Target, an antitoxin SocA-like Panacea domain-containing protein: MTVFDTAKYILEKKGCLSTMKLQKLCYYAQAWSLVWDDAPLFDDDFEAWANGPVCPTLFRATQGNYSVTAKDEKGDSSNLSANQKDTIDTVLAHYGDKNAQWLSQLTHMEDPWNNARKGIPAGVGCNRIITKESMAEYYGGL

Starting design, a 63-residue minibinder: GYANITMEELIKMLPGMEKSNVGREALKLLYNLKTKLTDEQFLAKAKEVKQTYADYVQDFGPA

A model of the two together, with the target as the first chain:
């Protein structure tokens, strides 16, 4: 299973999203899958980029686009179990109406992004991985 | 009000976005909302799109 399956499902549920917002929704879907289901939705990593977590695999597939729809996304949402879809639905109920800046600012207040960026000046490029362990620890303790 | 805004006027509101494919896509999306939003909602959406585009450029380009 890849980030593309999760992204496809999110787009089927939300319609058109900016690529910035899609990245943050995939991040929170993964974070809460790690907490609630004790398992990742996908193995692809997030990195601690200047405006919040970014999955480079997803970025490369959406590069050059401001926004995407489900038709643009190459994943297959049928690869997700009913339980995984329930988890994503819950994430979308909580985060799905927040804009990209709100979600980005939230990640800037949270340990996984901040700890991965320790020592990096604001606005400077960073490709440090936000580990699944750090996500599970932080979001599990909320 | 914004329901009658031309693309030329919208570009003047958001200068520079017309110079990239990503920016032009964002302008087109906003333009298509002009008759679907109140003036206040449209202005709020325009500010959101401007900031989302600025963040995109900061993270991904220009190279």
């Amino acid at each position: 299973m890849t980030v593309f399956d999760t992204a496809k499902y999110i787009l089927e549920k939300k319609g058109c999203l900016s690529t910035m917002k899609l990245q943050k929704l995939c991040y929170y879907a993964q974070a809460w899958s790690l907490v609630w289901d004790d398992a990742p939705l996908f193995d692809d990593d997030f990195e601690a980029w200047a405006n919040g977590p970014v999955c480079p695999t997803l970025f490369r597939a959406t590069q050059g686009n401001y926004s995407v729809t489900a038709k643009d996304e190459k994943g297959d949402s049928s690869n997700l179990s009913a339980n995984q879809k329930d988890t994503i639905d819950t994430v979308l109920a909580h985060y799905g109406d927040k804009n990209a800046q709100w979600l980005s600012q939230l990640t800037h207040m949270e340990d996984p992004w901040n700890n991965a960026r320790k020592g990096i000046p604001a606005g400077v490029g960073c490709n440090r991985i936000i580990t699944k362990e750090s996500m599970a620890e932080y979001y599990g303790g909320l | 009000g914004y329901a009658n805004i031309t693309m030329e006027e919208l570009i003047k509101m958001l200068p520079g976005m017309e110079k990239s494919n990503v920016g032009r896509e964002a302008l087109k999306l906003l333009y298509n909302l002009k008759t679907k939003l109140t003036d206040e909602q449209f202005l709020a959406k325009a500010k959101e799109v401007k900031q989302t585009y600025a963040d995109y450029v900061q993270d991904f380009g220009p190279a």

The target site combines helix residues, including Met20, Phe59 and Gln101, with loops carrying Trp49, Asn51 and the stretch from Gly64 to Ser67. The binder meets it with its second and third helices. All structures and binding outcomes here are computed predictions, and none comes from an assay. Each mutant is compared with its parent, the best design up to that point.

## Mutant 1

Q: Does changing binder Asp59 to Gln give a stronger binder, a weaker binder or no change?

A: A much weaker binder is predicted. Asp59, on helix 3, rests against target Trp49 and Asn51 and hydrogen-bonds to Asn51's backbone and side chain. Longer, neutral glutamine may not suit that arrangement, though the mutant cannot be placed reliably. The parent stays.

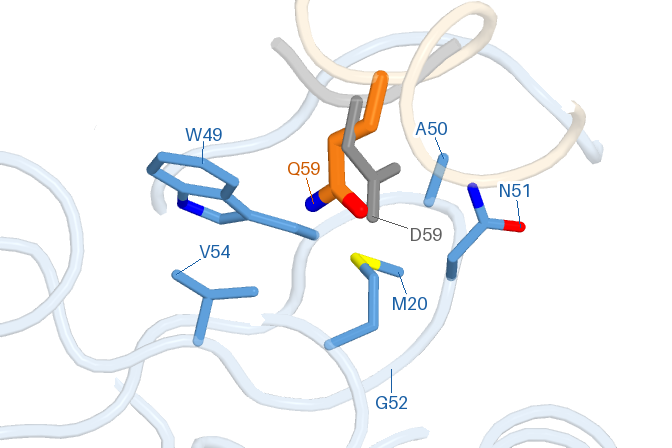
Asp59 to Gln near target Trp49 and Asn51, with the old side chain gray, the new one orange and target residues blue. Dashes in these pictures mark polar contacts in a single prediction; some don't hold up in repeat predictions, and the text doesn't count them.

## Mutant 2

Q: Would Asp59 to Lys make the binder bind any differently from the parent?

A: Yes, far more weakly, by prediction. No dependable binding position emerges. Lysine reverses the charge and cannot accept hydrogen bonds through its side chain, which probably upsets the pairing with target Asn51. Asp59 is kept.

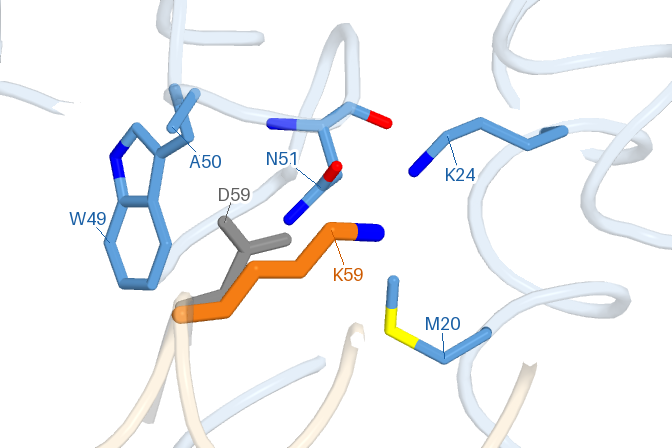
Asp59 to Lys, overlaid on the parent's pose, near target Lys24, Trp49 and Asn51.

## Mutant 3

Q: Does changing binder Asp59 to Leu leave binding intact?

A: No, it impairs predicted binding, and the binder's placement becomes uncertain. Leucine branches like aspartate, but its side chain cannot hydrogen-bond to target Asn51, suggesting that shape alone is not enough. The parent is unchanged.

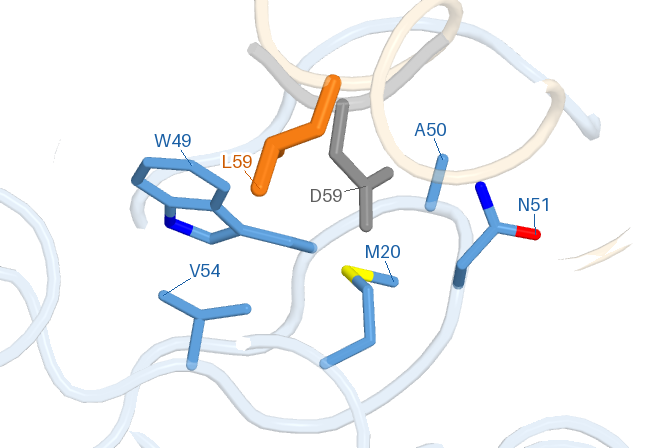
Asp59 to Leu, overlaid on the parent's pose, near target Trp49, Asn51 and Val54.

## Mutant 4

Q: Suppose Glu25 to Gln is introduced into the binder. What happens to binding?

A: It is predicted to improve greatly. Glu25, on helix 2, lies against target Tyr66 and hydrogen-bonds to its backbone and to Ser67. Gln25 keeps only the Tyr66 backbone bond but adds another to the backbone of target Gly64. An amide can donate to a backbone carbonyl where a carboxylate cannot, which may explain the gain.

Elsewhere, binder Asp59 gains a bond to the backbone of target Ala50, while binder Thr52 loses its bond to target Gln101. This mutant becomes the parent.

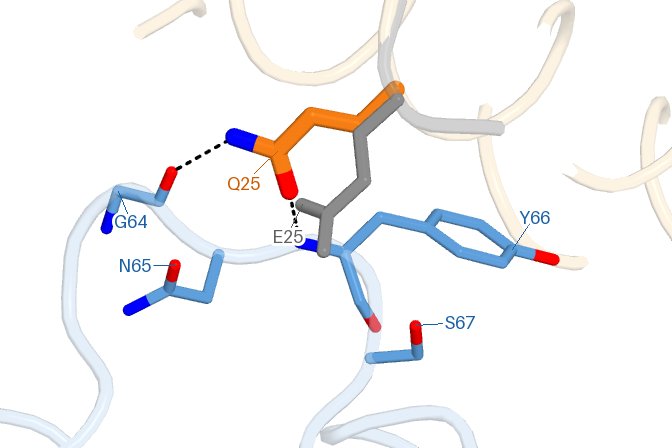
Glu25 to Gln beside target Gly64, Asn65, Tyr66 and Ser67.

## Mutant 5

Q: With Glu48 to Ser, would the binder hold the target more firmly?

A: No, far less firmly in the prediction, with no clear bound arrangement. Glu48, on helix 3, leans on target Asn99. Serine may be too short to reach it and is also less favorable in a helix. Glu48 stays.

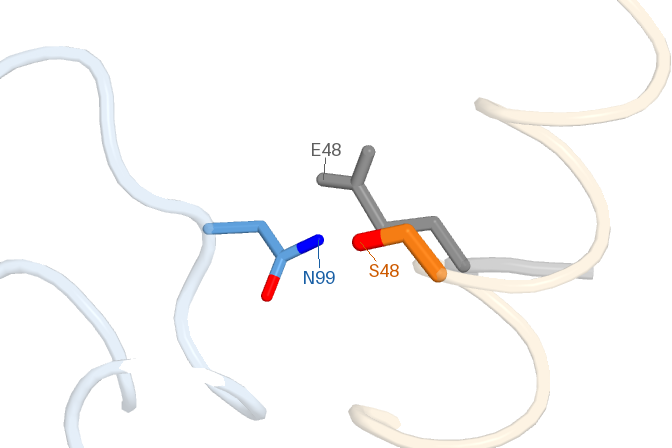
Glu48 to Ser beside target Asn99.

## Mutant 6

Q: Do the binder substitutions Gln25 to Thr and Phe60 to Ile leave the target more firmly bound?

A: No, the expected hold is much weaker, and the complex is not reliably modelled. In the parent, Gln25 bonds to the target backbone at Gly64 and Tyr66, while Phe60 nestles among target Met20, Trp49, Val54 and Phe59. Smaller, beta-branched replacements could fall short at either patch, but this pair cannot separate their effects. Neither is kept.

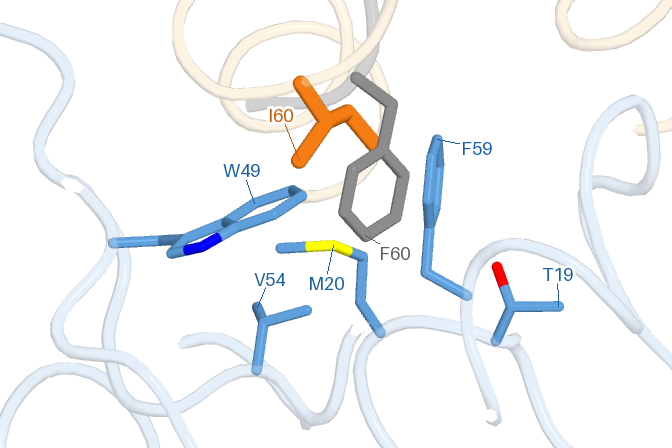
Phe60 to Ile, overlaid on the parent's pose, among target Met20, Trp49, Val54 and Phe59.

## Mutant 7

Q: How would you classify binder Tyr56 to Leu: stronger, weaker or unchanged?

A: Much weaker, as computed. Tyr56, on helix 3, contacts target Met20 and hydrogen-bonds to the backbone of Gly64. The mutant has no trustworthy placement, plausibly because leucine offers a greasy surface without tyrosine's reach or hydroxyl. The parent stands.

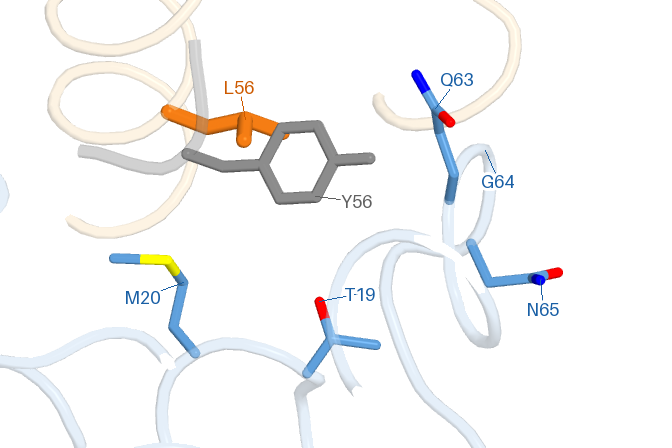
Tyr56 to Leu, overlaid on the parent's pose, near target Met20 and Gly64.

## Mutant 8

Q: Would Lys47 to Glu together with Val49 to Ile change how the binder binds?

A: Yes, it is predicted to bind more strongly. Both sit on helix 3. Position 47 makes no lasting target contact before or after, and position 49 only grazes target Tyr66 in either form. The contacts therefore do not explain the gain, and neither substitution can take sole credit. Both pass into the new parent.

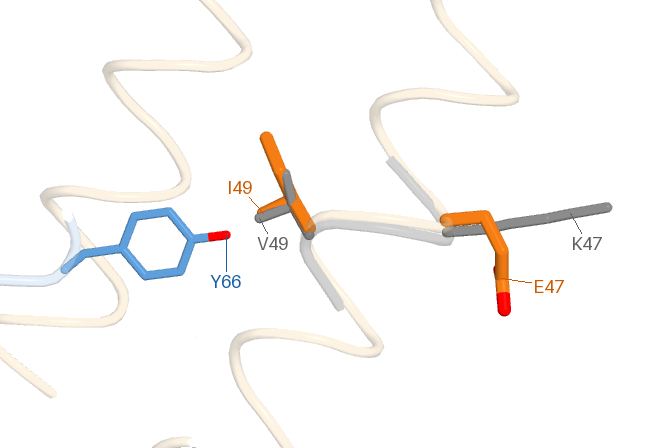
Lys47 to Glu and Val49 to Ile, shown with target Tyr66.

## Mutant 9

Q: In this parent, does Asp59 to Gln leave binding intact?

A: No, modelled binding suffers badly. Gln59 still lies against target Trp49 and Asn51 and bonds to Asn51's backbone, but the bond to its side chain disappears. Binder Tyr56 also loses its bond to target Gly64, and binder Phe60 its contact with target Val54. The extra length may disturb how neighboring residues sit. Asp59 remains.

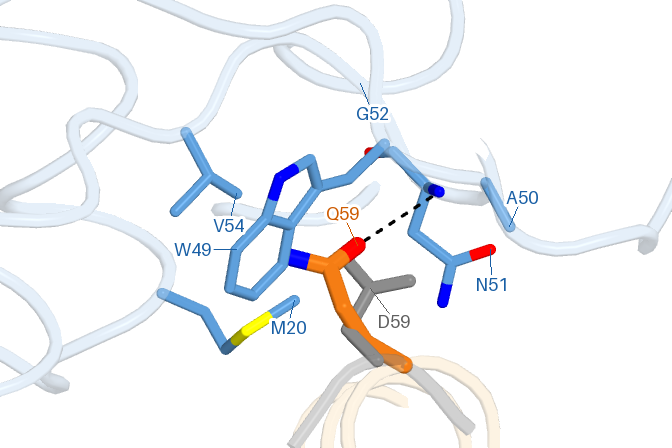
Asp59 to Gln near target Trp49, Asn51 and Val54.

## Mutant 10

Q: Suppose the binder carries Gln25 to Thr alone. What becomes of binding?

A: It is expected to weaken sharply. Thr25 keeps the bond to the backbone of target Tyr66 but misses Gly64, probably because it is too short to span both. Binder Tyr56 loses its own Gly64 bond as well. Threonine is thus costly even with binder Phe60 in place, and Gln25 is retained.

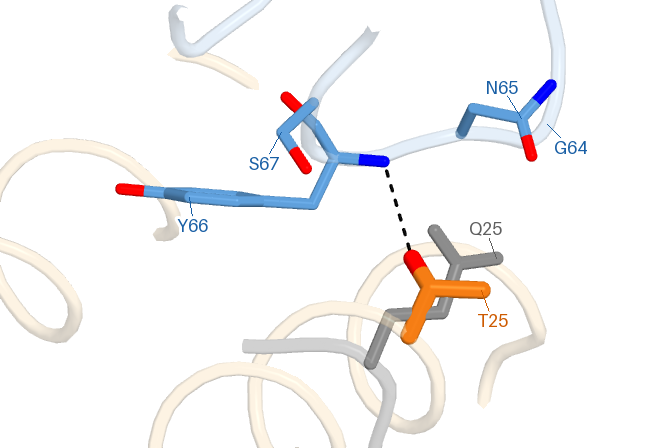
Gln25 to Thr beside target Gly64 and Tyr66.

## Mutant 11

Q: Given Tyr56 to Lys, would the binder grip the target more firmly?

A: No, the computed grip is far weaker, and no convincing complex forms. Lysine can donate hydrogen bonds, but a flexible, charged chain is probably a poor stand-in for an aromatic ring against target Met20. Tyr56 stays.

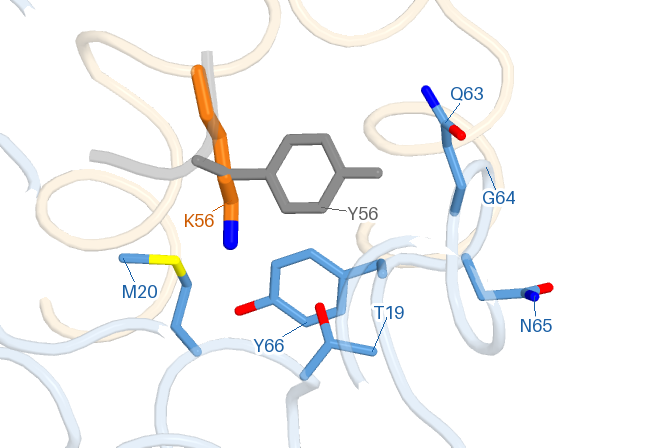
Tyr56 to Lys, overlaid on the parent's pose, near target Met20, Gly64 and Tyr66.

## Mutant 12

Q: Does binder Gln51 to Thr leave the target bound more firmly than the parent does?

A: No, less firmly, according to the prediction. Gln51, on helix 3, rests against target Gln101, which the shorter threonine scarcely reaches. That reduced contact is a likely cause, and the substitution is dropped.

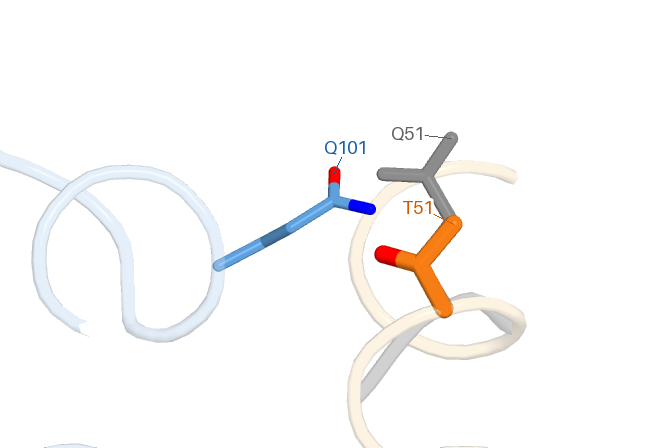
Gln51 to Thr beside target Gln101.

## Mutant 13

Q: Where do binder Leu29 to Phe and Tyr56 to Asp together belong: stronger, weaker or unchanged?

A: Far weaker in predicted binding, with the binder's position left unclear. Leu29, on helix 2, touches target Tyr66, where phenylalanine might crowd. Aspartate at binder position 56 would put a short, charged group near nonpolar target Met20. Either could contribute, and neither is carried forward.

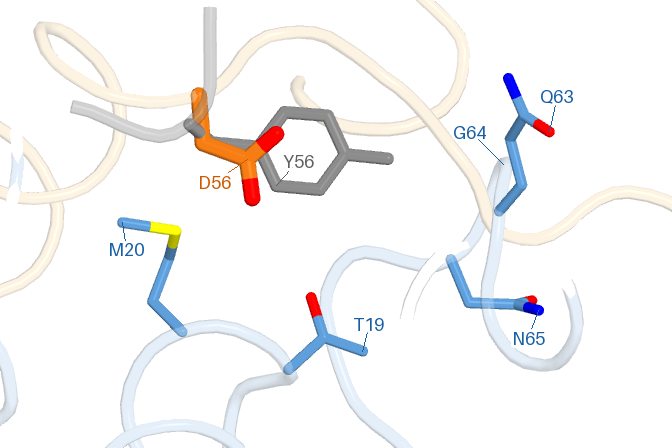
Tyr56 to Asp, overlaid on the parent's pose, near target Met20, Gly64 and Asn65.

## Mutant 14

Q: Would binder Ala63 to Asn make any difference to binding?

A: Yes, stronger binding is predicted. Ala63, the binder's C-terminal residue, has no persistent target contact, and Asn63 only brushes target Gly64. However, binder Asn21 gains a hydrogen bond to the Gly64 backbone, while binder Tyr56 moves its bond from that backbone to target Asn65's and also settles against Asn65. The benefit may therefore be indirect, through a better fit along this loop. The mutant becomes the parent.

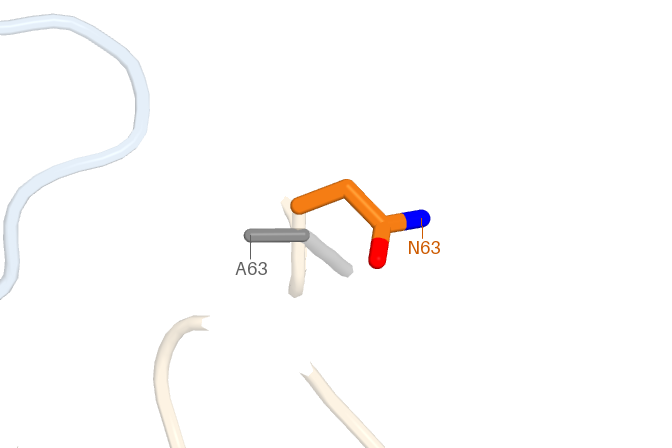
Ala63 to Asn, with no target residue close enough to be drawn.

## Mutant 15

Q: Does returning binder Gln25 to Glu leave binding intact?

A: No, computed binding declines. Glu25 lies against target Tyr66 and bonds to its backbone, as well as to the backbone and side chain of Ser67. Yet it loses target Gly64, as does binder Asn21, and binder Tyr56 loses contact with Tyr66. Which hydrogen bonds form seems to matter more than how many. Gln25 stays.

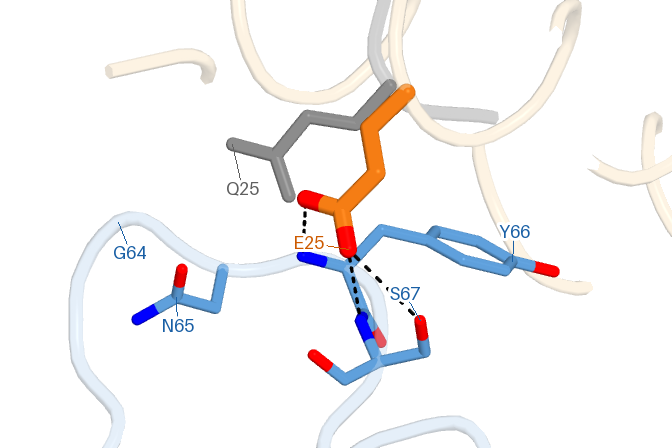
Gln25 to Glu beside target Gly64, Tyr66 and Ser67.

## Mutant 16

Q: Suppose Val22 to Leu is made in the binder. How does binding respond?

A: It is predicted to fall steeply. Val22, on helix 2, fits against target Gly64 and Tyr66. Leucine keeps those contacts and adds target Asn65, but binder Tyr56 loses both its packing and its hydrogen bond there. The larger side chain appears to displace a more useful interaction, so Val22 is the better fit and remains.

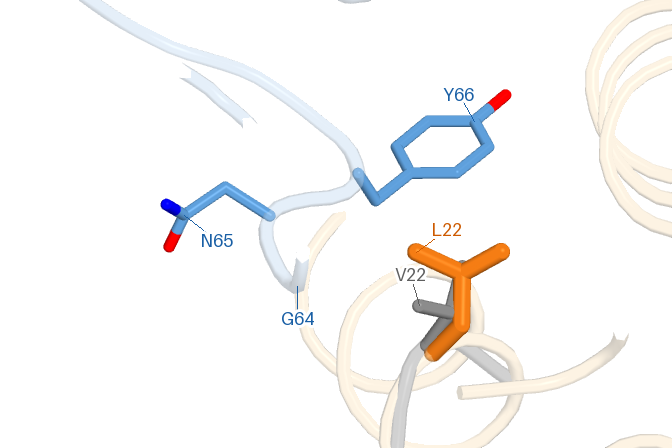
Val22 to Leu beside target Gly64, Asn65 and Tyr66.

## Mutant 17

Q: With Gln25 to Tyr and Thr52 to Trp, would the binder hold on more firmly?

A: No, much less firmly by prediction, and without a well-defined bound position. Tyrosine removes the amide that bridges target Gly64 and Tyr66. Tryptophan may overfill the space where binder Thr52, on helix 3, meets target Met20 and Tyr66. Their separate effects are unknown, and the parent stands.

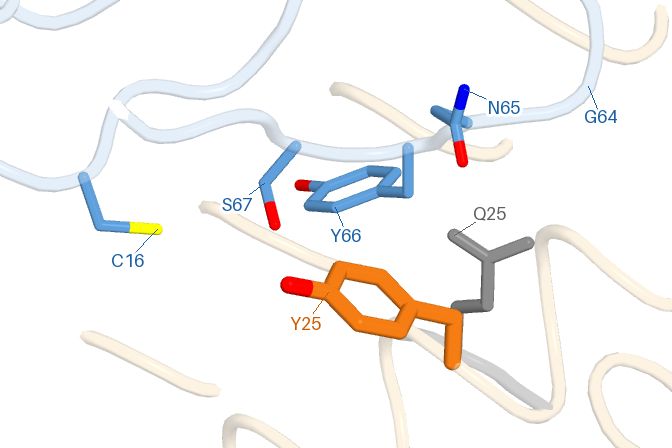
Gln25 to Tyr, overlaid on the parent's pose, near target Gly64, Tyr66 and Ser67.

## Mutant 18

Q: Is the target held more firmly after changing binder Asp55 to Glu?

A: No, about as firmly, as modelled. This helix 3 position touches target Asn51 and hydrogen-bonds to it through the binder's own backbone, which may be why a longer side chain is tolerated. Glu55 also reaches target Gln101, without evident benefit. The parent keeps Asp55.

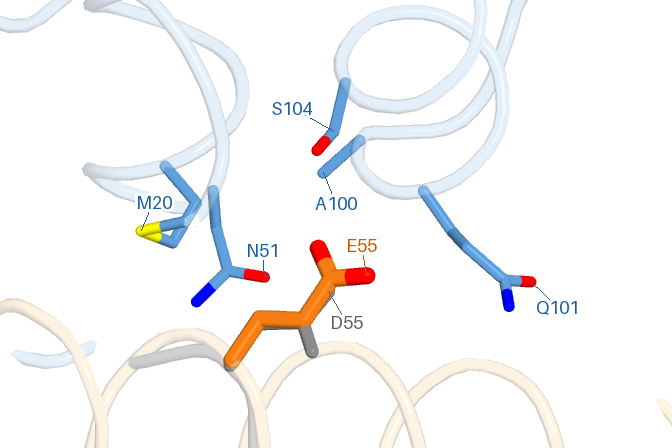
Asp55 to Glu near target Asn51 and Gln101.

## The resulting design

The best design is mutant 14, predicted to bind far better than the start. It carries Glu25 to Gln, Lys47 to Glu, Val49 to Ile and Ala63 to Asn.

Its sequence: GYANITMEELIKMLPGMEKSNVGRQALKLLYNLKTKLTDEQFLAKAEEIKQTYADYVQDFGPN

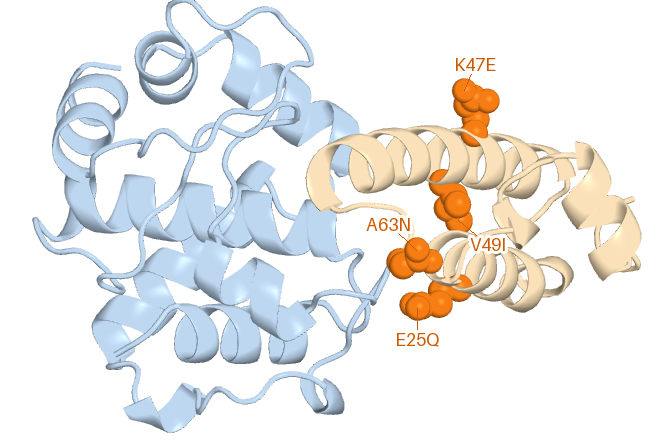
The whole final complex, with the target pale blue, the binder pale orange and side chains that differ from the start as orange spheres.

## What this target wants

Along the target's Gly64 to Tyr66 loop, the predictions favor hydrogen bonds to the backbone, supplied by binder Asn21, Gln25 and Tyr56. Position 25 does best with a long, neutral amide, and position 56 with a hydroxyl-bearing ring that also covers target Met20. Binder Val22, Ala26, Leu29 and Thr52 provide compact packing around target Tyr66.

On helix 3, the predictions favor short, acidic Asp59 facing target Asn51, alongside binder Gln58 and either Asp or Glu at 55. Long polar side chains at binder positions 48 and 51 reach target Asn99 and Gln101. Binder Phe60 fills the hydrophobic patch around target Trp49, although it is never changed alone. Away from the main contacts, binder Asn63 and the Glu47 and Ile49 pair are also favored.

The predictions argue against replacing binder Asp59 or Tyr56, shortening positions 25, 48 or 51, placing an acid at 25, or enlarging Val22.